Substitutions in a minibinder against bacterial glutathione peroxidase

The target was a bacterial glutathione peroxidase, with this sequence: MSELYKIDVEQSNGSQQSMMDYEGKVLLIVNTASKCGFTSQFEGLQHLYEKYENDGFEILGFPCDQFMNQEFSEQGEIESFCKLNYGVTFPIYKKVDVKGDDQSNLFQFLTSEKKGFLGGEIKWNFTKFLVDQDGKVIRRYPPQTTPAKIESDLINLIKK

The minibinder started from this sequence: NNLTEDEEESIKDIIDMIDYYIKLLRLFDKYRKEGDKENAEKVEQLIKDTEIIFKFVKEDIKKR

Structure prediction before any mutation:
Amino acid sequence: MSELYKIDVEQSNGSQQSMMDYEGKVLLIVNTASKCGFTSQFEGLQHLYEKYENDGFEILGFPCDQFMNQEFSEQGEIESFCKLNYGVTFPIYKKVDVKGDDQSNLFQFLTSEKKGFLGGEIKWNFTKFLVDQDGKVIRRYPPQTTPAKIESDLINLIKK
Amino acid sequence: NNLTEDEEESIKDIIDMIDYYIKLLRLFDKYRKEGDKENAEKVEQLIKDTEIIFKFVKEDIKKR
């Protein structure tokens, strides 16, 4: 059993949820921001979700304000923005830290699984992690990689 | 002595980000010349964000 499925995440309403709920699904886990230059990527993320949600695919959005404070301070504003402006229907979780002393356990796991020459620390908003059905982190995508460019990797995992 | 898969992937992603940055600069100039202020401002924000990302990457390299 992957260590991923032992991690708890905090839902937008403050309740705890186990990542075990996602066992057997392909996941795209994204640190998001509402006021970022990359925020239009919510549109592409929603497109992927609509196309593959019935094929064992889930997108998990984790809002973060650590990169130039490009996120709303209030959780309700984050959710309203995503829904009203981009029609987001995939889960948006409670705002988290993705780096530093208070880094969420989820992002500690994700960044530890992708070892690199330039370090594992998240550099900006809309960093994406693709996770297979067994909880193995398959790939990390930098902010400039659009959701559409991830689709081929996603299809390869779903057809397995 | 070879690079790890993660290191190779990171290098490719950085090169891709440089290419993306050059495309943003060209796109910004295009929108300014066309008088498309709204899209020029959106692209300008992407340019600023990308420049900050490069700053963080540089800081990581210095730590090695």

Every structure and outcome described here was computed, and none was confirmed by experiment.

The first round changed the binder's Ser10 to Lys and Arg64 to Lys. Ser10 had only grazed the target's Gly116 and Phe117, while Arg64 had hydrogen-bonded to their backbone and rested against Phe117. The prediction for the pair: probably a worse binder. No reliable bound structure emerged, so contacts could not explain the loss, and the starting design stayed in place.

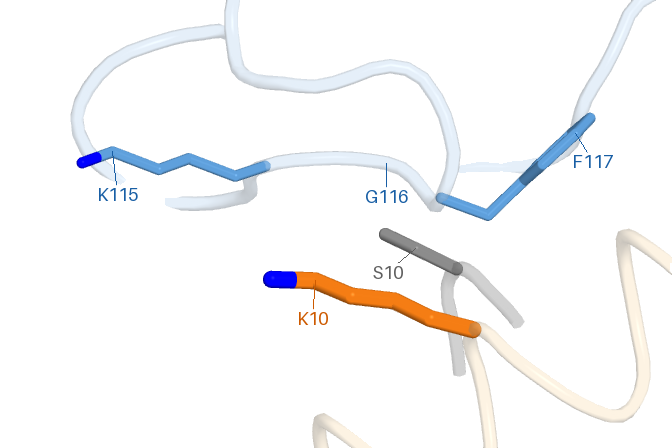
Binder Ser10 to Lys, with the old side chain in gray, the new one in orange, and target Lys115, Gly116 and Phe117 in blue. Dashes in these pictures mark polar contacts in a single prediction; some don't hold up in repeat predictions, and the text doesn't count them.

Round two changed Tyr20 to Arg in the binder's first helix, where the tyrosine had lain against the target's Phe38 and Gln144. For this variant, the interface was predicted to bind worse. The arginine could not be placed with confidence, but a flexible, charged side chain was plausibly a poor replacement for a ring beside Phe38. The tyrosine stayed.

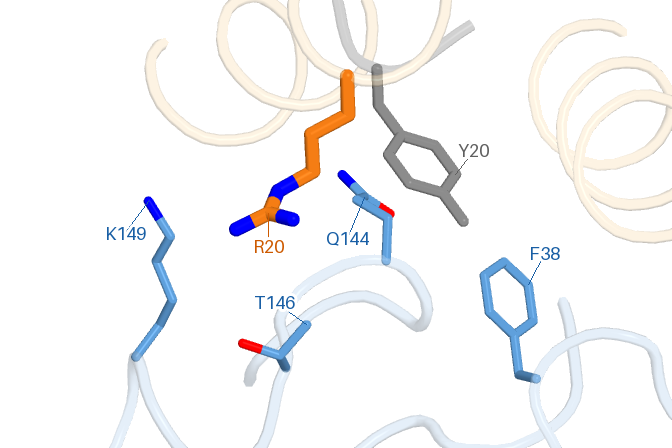
Binder Tyr20 to Arg, with target Phe38, Gln144, Thr146 and Lys149.

Round three took the binder's Asp16, which had just brushed the target's Gln144, to Ser. Predicted affinity was about the same. The serine hydrogen-bonded to Gln144, and the binder's Ile14, Met17 and Val57 met target Phe117, but its Glu7 left that ring and its Glu9 lost a salt bridge to target Lys114. The gains and losses may have cancelled, and the substitution was not kept.

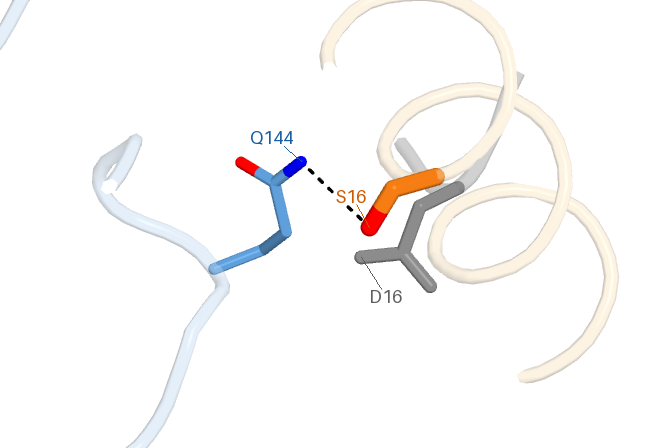
Binder Asp16 to Ser, with target Gln144.

In round four, Met17 to Gln altered a first-helix residue that had leaned on the target's Gln144. Once it was introduced, the modelled interaction weakened, so it was set aside. There was no trustworthy pose to inspect. Glutamine is close to methionine in length but much more polar, which suggested that this position preferred a hydrophobic side chain.

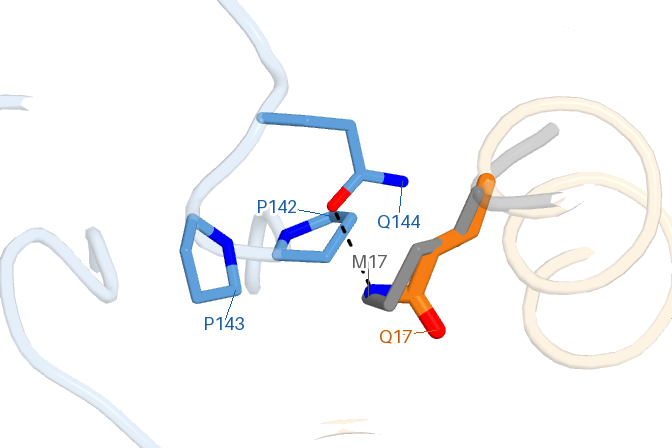
Binder Met17 to Gln, with target Pro142, Pro143 and Gln144.

Round five combined Asp16 to His with Leu46 to Tyr. Asp16 had sat at the edge of the target's Gln144, and Leu46, in the binder's second helix, had covered the target's Gly37 and Phe38. Given both, the binder was expected to bind far worse, and neither was kept. Tyrosine may have been too bulky so near the target's backbone, but the pose was uncertain and the histidine could also have been responsible.

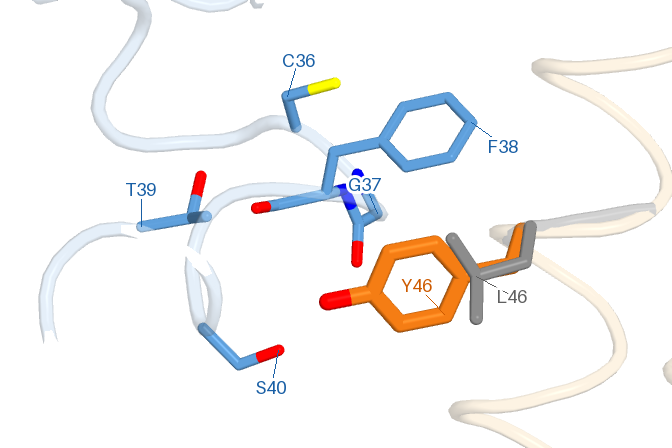
Binder Leu46 to Tyr, laid onto the earlier design's pose, with target Cys36, Gly37 and Phe38.

Round six changed Asp49 to Glu in the binder's second helix. The aspartate had hydrogen-bonded to the backbone of target Gly37 and touched target Trp124. With glutamate in the sequence, predicted affinity was higher, and this became the best design so far. Glu49 kept those contacts and added hydrogen bonds to the target's Gln70 and Trp124, while the binder's Gln45 bonded to the backbone of target Lys35. The extra methylene probably let the same charged group reach partners that had been too distant.

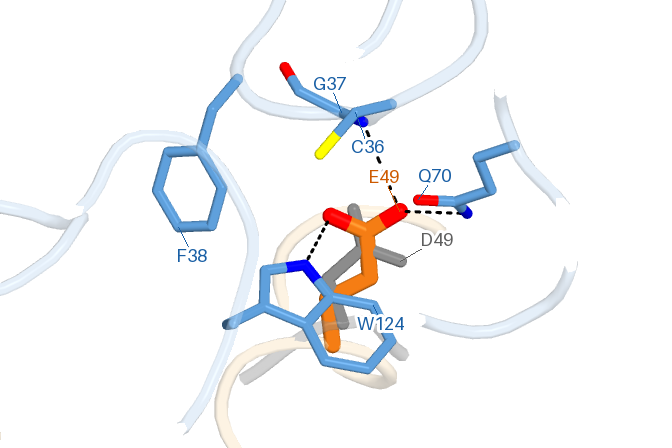
Binder Asp49 to Glu, with target Gly37, Gln70 and Trp124.

Building on that design, round seven changed Ser10 to Val and Ile61 to Arg. Both old residues had rested on the target's Phe117, and the serine had also hydrogen-bonded to its backbone. The computed verdict: probably a far worse binder. Val10 only skimmed the target loop from Gly116 to Leu118, Arg61 scarcely reached Leu118, and the binder's Asp6 lost its hold on target Lys115. Either substitution could have loosened the grip on this loop, and both were dropped.

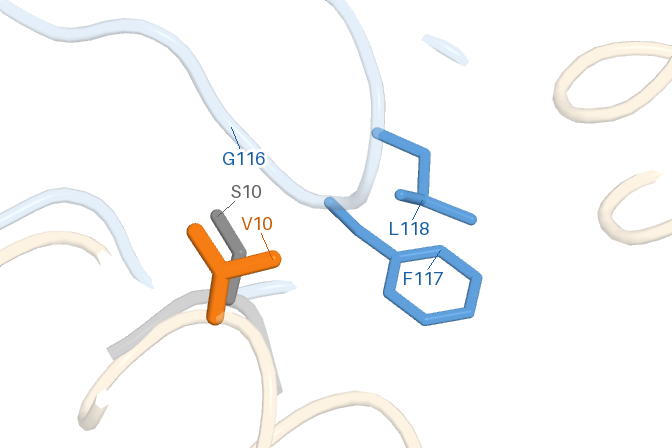
Binder Ser10 to Val, with target Gly116, Phe117 and Leu118.

Round eight changed the binder's Met17, still lying against the target's Gln144, to Leu. This variant was predicted to bind better, and Leu17 joined Glu49 in the best design so far. The leucine touched both Gln144 and Phe117 of the target. Nearby, the binder's Asp16 gained a hydrogen bond to Gln144 and its Asp13 met Phe117, although salt bridges to target Lys114 and Arg139 were lost. A branched hydrophobic side chain seemed to fit here better than either methionine or polar glutamine.

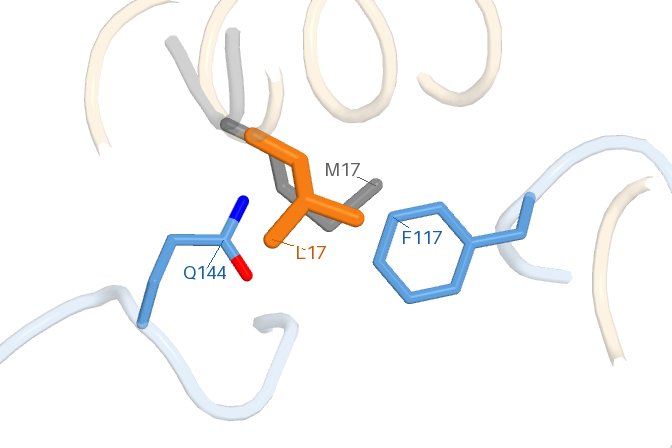
Binder Met17 to Leu, with target Phe117 and Gln144.

Round nine brought Phe56 to Asp in the binder's second helix, where the ring had lain across the target's Lys123 and Trp124. Computed affinity was roughly maintained. The aspartate gave up Trp124 and came near the like charge of target Glu121, but it formed a salt bridge with Lys123, which may have made up the difference. Phe56 was retained.

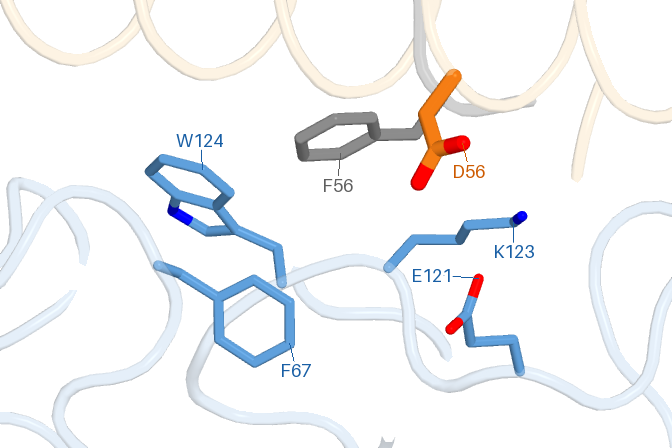
Binder Phe56 to Asp, with target Glu121, Lys123 and Trp124.

Round ten changed Asp6 to Arg near the start of the binder's first helix. The aspartate had formed a salt bridge with the target's Lys114 and pressed against Lys115. Once arginine was introduced, the predicted interaction weakened. Arg6 still touched Lys115, but the salt bridge was gone, as were some contacts with target Phe117 and Leu118. A positive charge probably sat poorly beside these lysines, and Asp6 stayed.

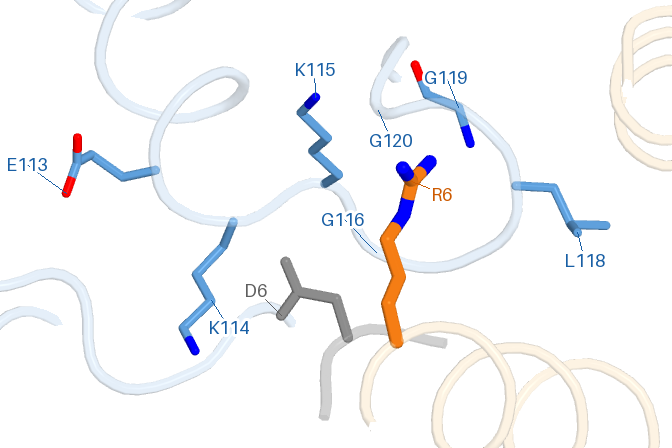
Binder Asp6 to Arg, with target Glu113, Lys114 and Lys115.

Round eleven returned to the binder's Phe56, the ring against target Lys123 and Trp124, and changed it to Leu. Given this substitution, the binder was expected to bind about as well as before. Leucine kept the contact with Lys123 and lost the one with Trp124, again suggesting that an aromatic ring was dispensable here. The best design so far did not change.

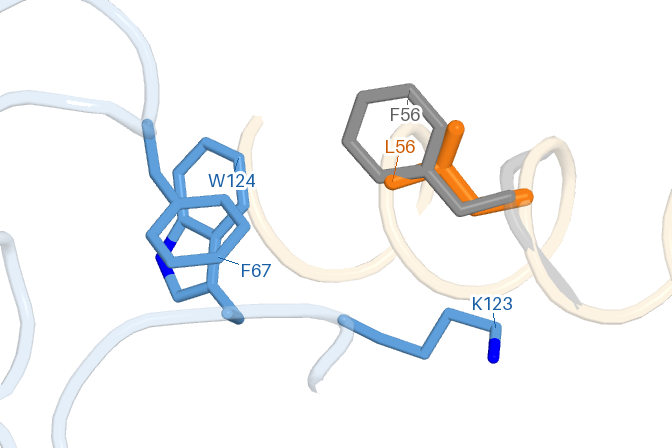
Binder Phe56 to Leu, with target Phe67, Lys123 and Trp124.

Round twelve changed Gln45 to Asn in the binder's second helix. The glutamine had hydrogen-bonded to the backbone of target Lys35 and lain against target Gly37. With asparagine in the sequence, modelled affinity was lower. Asn45 lost the hydrogen bond and made only glancing contact with the target's Cys36 and Gly37. The same amide on a shorter arm apparently could not reach, so Gln45 remained.

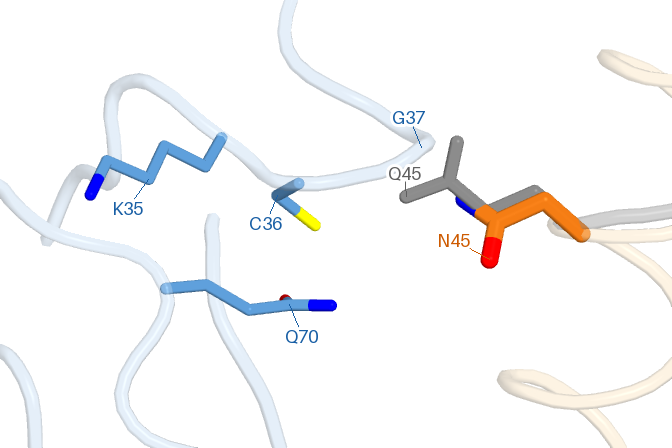
Binder Gln45 to Asn, with target Lys35, Cys36 and Gly37.

Round thirteen paired Glu49 to Val with Phe56 to Leu. Glu49 had hydrogen-bonded to the target's Gly37, Gln70 and Trp124, and Phe56 had touched its Lys123 and Trp124. The prediction: probably a far worse binder, so the pair was dropped. Val49 contacted target Phe38 and Trp124 without any of those hydrogen bonds, Leu56 touched only Lys123, and the binder's Gln45 let go of target Lys35. Since Leu56 alone had been about neutral, the valine was the likely cause.

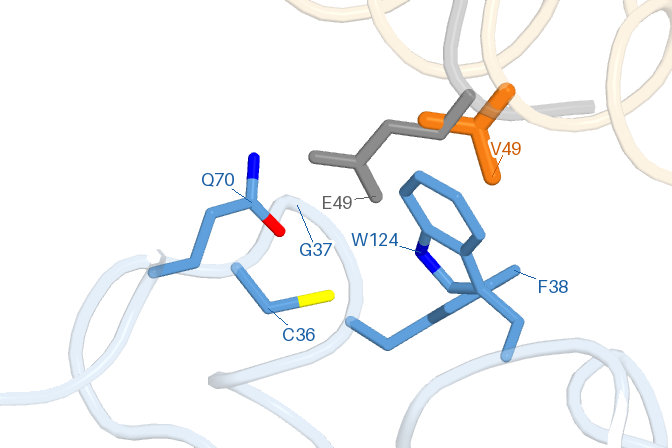
Binder Glu49 to Val, with target Gly37, Phe38, Gln70 and Trp124.

Round fourteen changed Glu9 to Tyr and Asp16 to Leu in the binder's first helix. Glu9 had no steady partner at this stage, while Asp16 had hydrogen-bonded to target Gln144. For this variant, the interface was predicted to bind far worse, and it was discarded. Tyr9 settled against target Arg139, and Leu16 hardly met Gln144. Losing a hydrogen bond that both aspartate and serine could make may have mattered, but the tyrosine's share could not be separated.

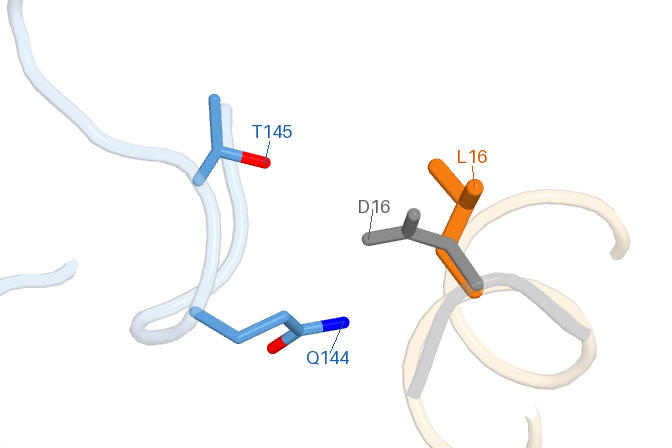
Binder Asp16 to Leu, with target Gln144 and Thr145.

Round fifteen brought Glu7 to Leu and Asp13 to Asn. Glu7 had touched the target's Leu118, and Asp13 had sat against its Phe117 and Pro142, with a backbone hydrogen bond to Gln144. Predicted affinity worsened sharply. Leu7 made little contact with Leu118, while Asn13 kept the packing but bonded to the backbone of target Gly116 instead. The binder's Asp6 also lost its salt bridge. Removing negative charge near the target's lysines and arginines may have hurt, though neither substitution was tested alone. Neither was kept.

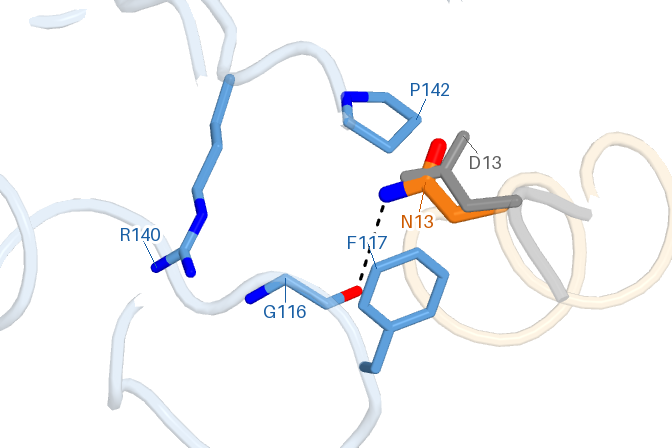
Binder Asp13 to Asn, with target Gly116, Phe117, Arg140 and Pro142.

Round sixteen changed only Asp13 to Ala, at that same spot between the target's Phe117 and Pro142. Once alanine was introduced, the computed interaction weakened greatly. No dependable pose showed why, but the result suggested that the aspartate's side chain mattered, through its charge, its packing or both. Asp13 stayed.

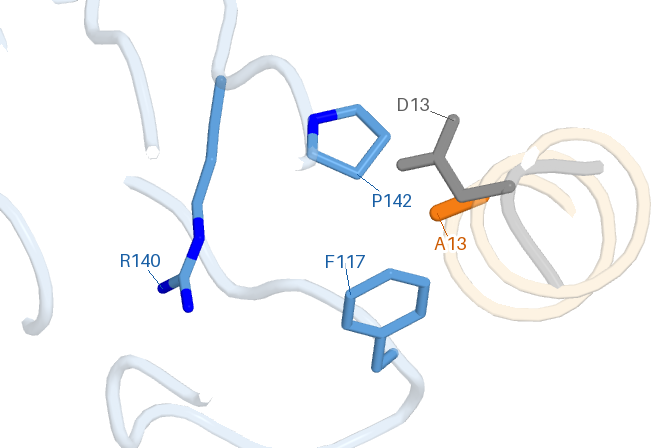
Binder Asp13 to Ala, laid onto the earlier design's pose, with target Phe117, Arg140 and Pro142.

Round seventeen changed Glu49 to Ser and Ile53 to Tyr, a turn apart on the binder's second helix. Glu49 had held its hydrogen bonds to target Gly37, Gln70 and Trp124, and Ile53 had nestled among target Phe117, Trp124 and Pro143. Given both, the binder was expected to bind far worse, and the pair was set aside. Its placement was uncertain. Serine may have been too short for those bonds, tyrosine too large for that space, or both.

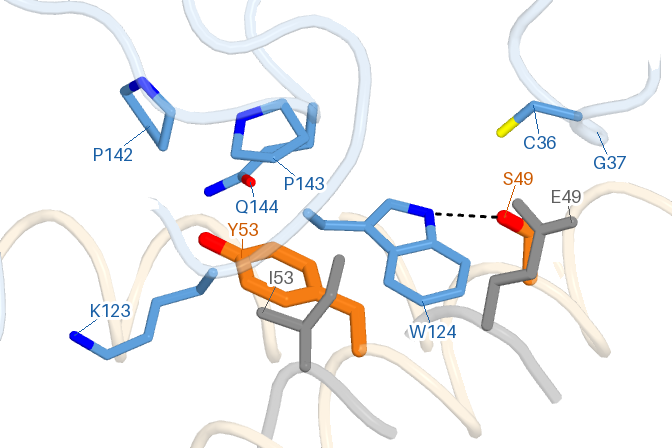
Binder Ile53 to Tyr and Glu49 to Ser, with target Gly37, Trp124 and Pro143.

Round eighteen changed Glu9 to Gln and Tyr20 to Phe. Glu9 had still lacked a steady contact, and Tyr20 had lain against the target's Phe38 and Gln144. With both in the sequence, predicted affinity was higher, and both entered the best design so far. Gln9 merely brushed target Arg139, and Phe20 kept the tyrosine's partners, so the contacts did not explain the gain. A more hydrophobic ring may have suited Phe38, but neither substitution could be credited alone.

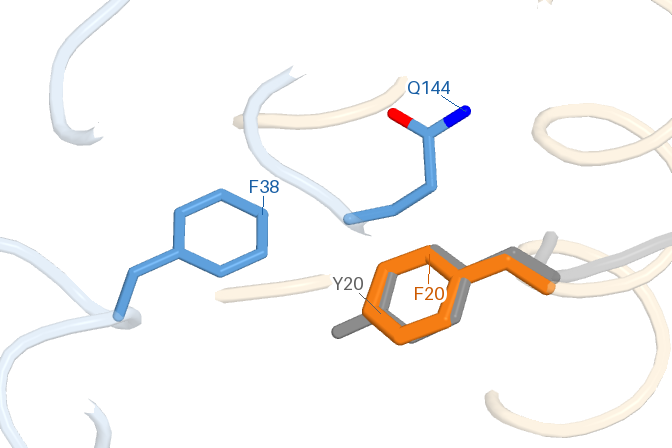
Binder Tyr20 to Phe, with target Phe38 and Gln144.

Round nineteen changed the binder's Ser10 to Leu. The serine had been tucked against the target's Phe117 and Leu118, hydrogen-bonding to the backbone of each. The computed verdict: probably a far worse binder. Leu10 kept only a contact with Leu118, and the binder's Asp6, Glu7 and Asp13 each lost an interaction with the same loop. A small polar residue seemed necessary to let the loop sit close, consistent with the earlier pairs containing lysine or valine here. Ser10 stayed.

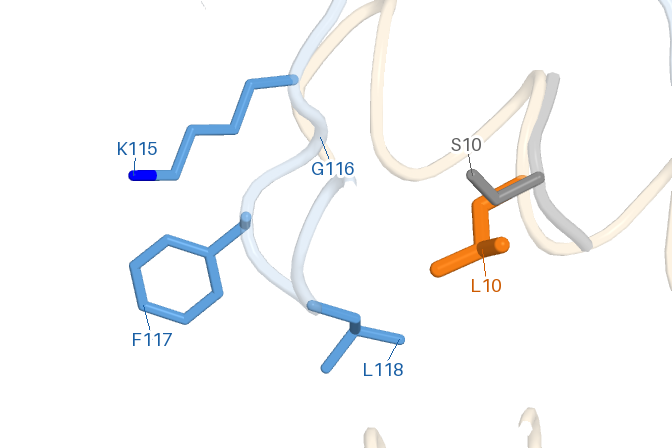
Binder Ser10 to Leu, with target Lys115, Gly116, Phe117 and Leu118.

The best design overall came from round eighteen and carried Glu9 to Gln, Met17 to Leu, Tyr20 to Phe and Asp49 to Glu. It was predicted to bind far better than the start, with a confidently modelled interface. Its sequence was: NNLTEDEEQSIKDIIDLIDFYIKLLRLFDKYRKEGDKENAEKVEQLIKETEIIFKFVKEDIKKR

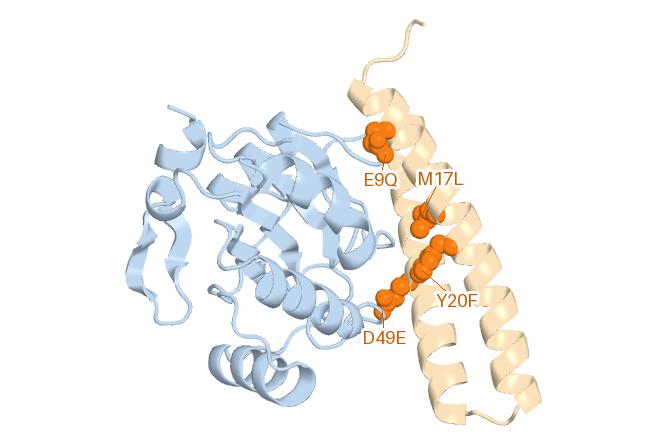
The whole final complex, with the target in pale blue, the binder in pale orange, and the side chains that differ from the start as orange spheres.

So what did this target want from a binder? Along the first helix, the predictions favored an acidic residue at position 6 beside target Lys114, a small hydrogen-bonding serine at 10 against the backbone of target Phe117 and Leu118, and aspartate at 13 near target Pro142. They favored leucine at 17 between target Phe117 and Gln144, and an aromatic ring at 20 against target Phe38. Position 16 accepted aspartate or serine, both able to bond to Gln144.

Along the second helix, the predictions favored polar side chains with enough reach: glutamine at 45 for the backbone of target Lys35, and glutamate at 49 for target Gly37, Gln70 and Trp124. The binder's Leu46, Ile53 and Ile61 supplied hydrophobic packing, though they were only ever replaced alongside another substitution, and position 56 was tolerant. The changes to avoid, by these predictions, were a positive charge at 6 or 20, bulk at 10, removal of the aspartate at 13, a polar amide at 17, and shorter side chains at 45 or 49.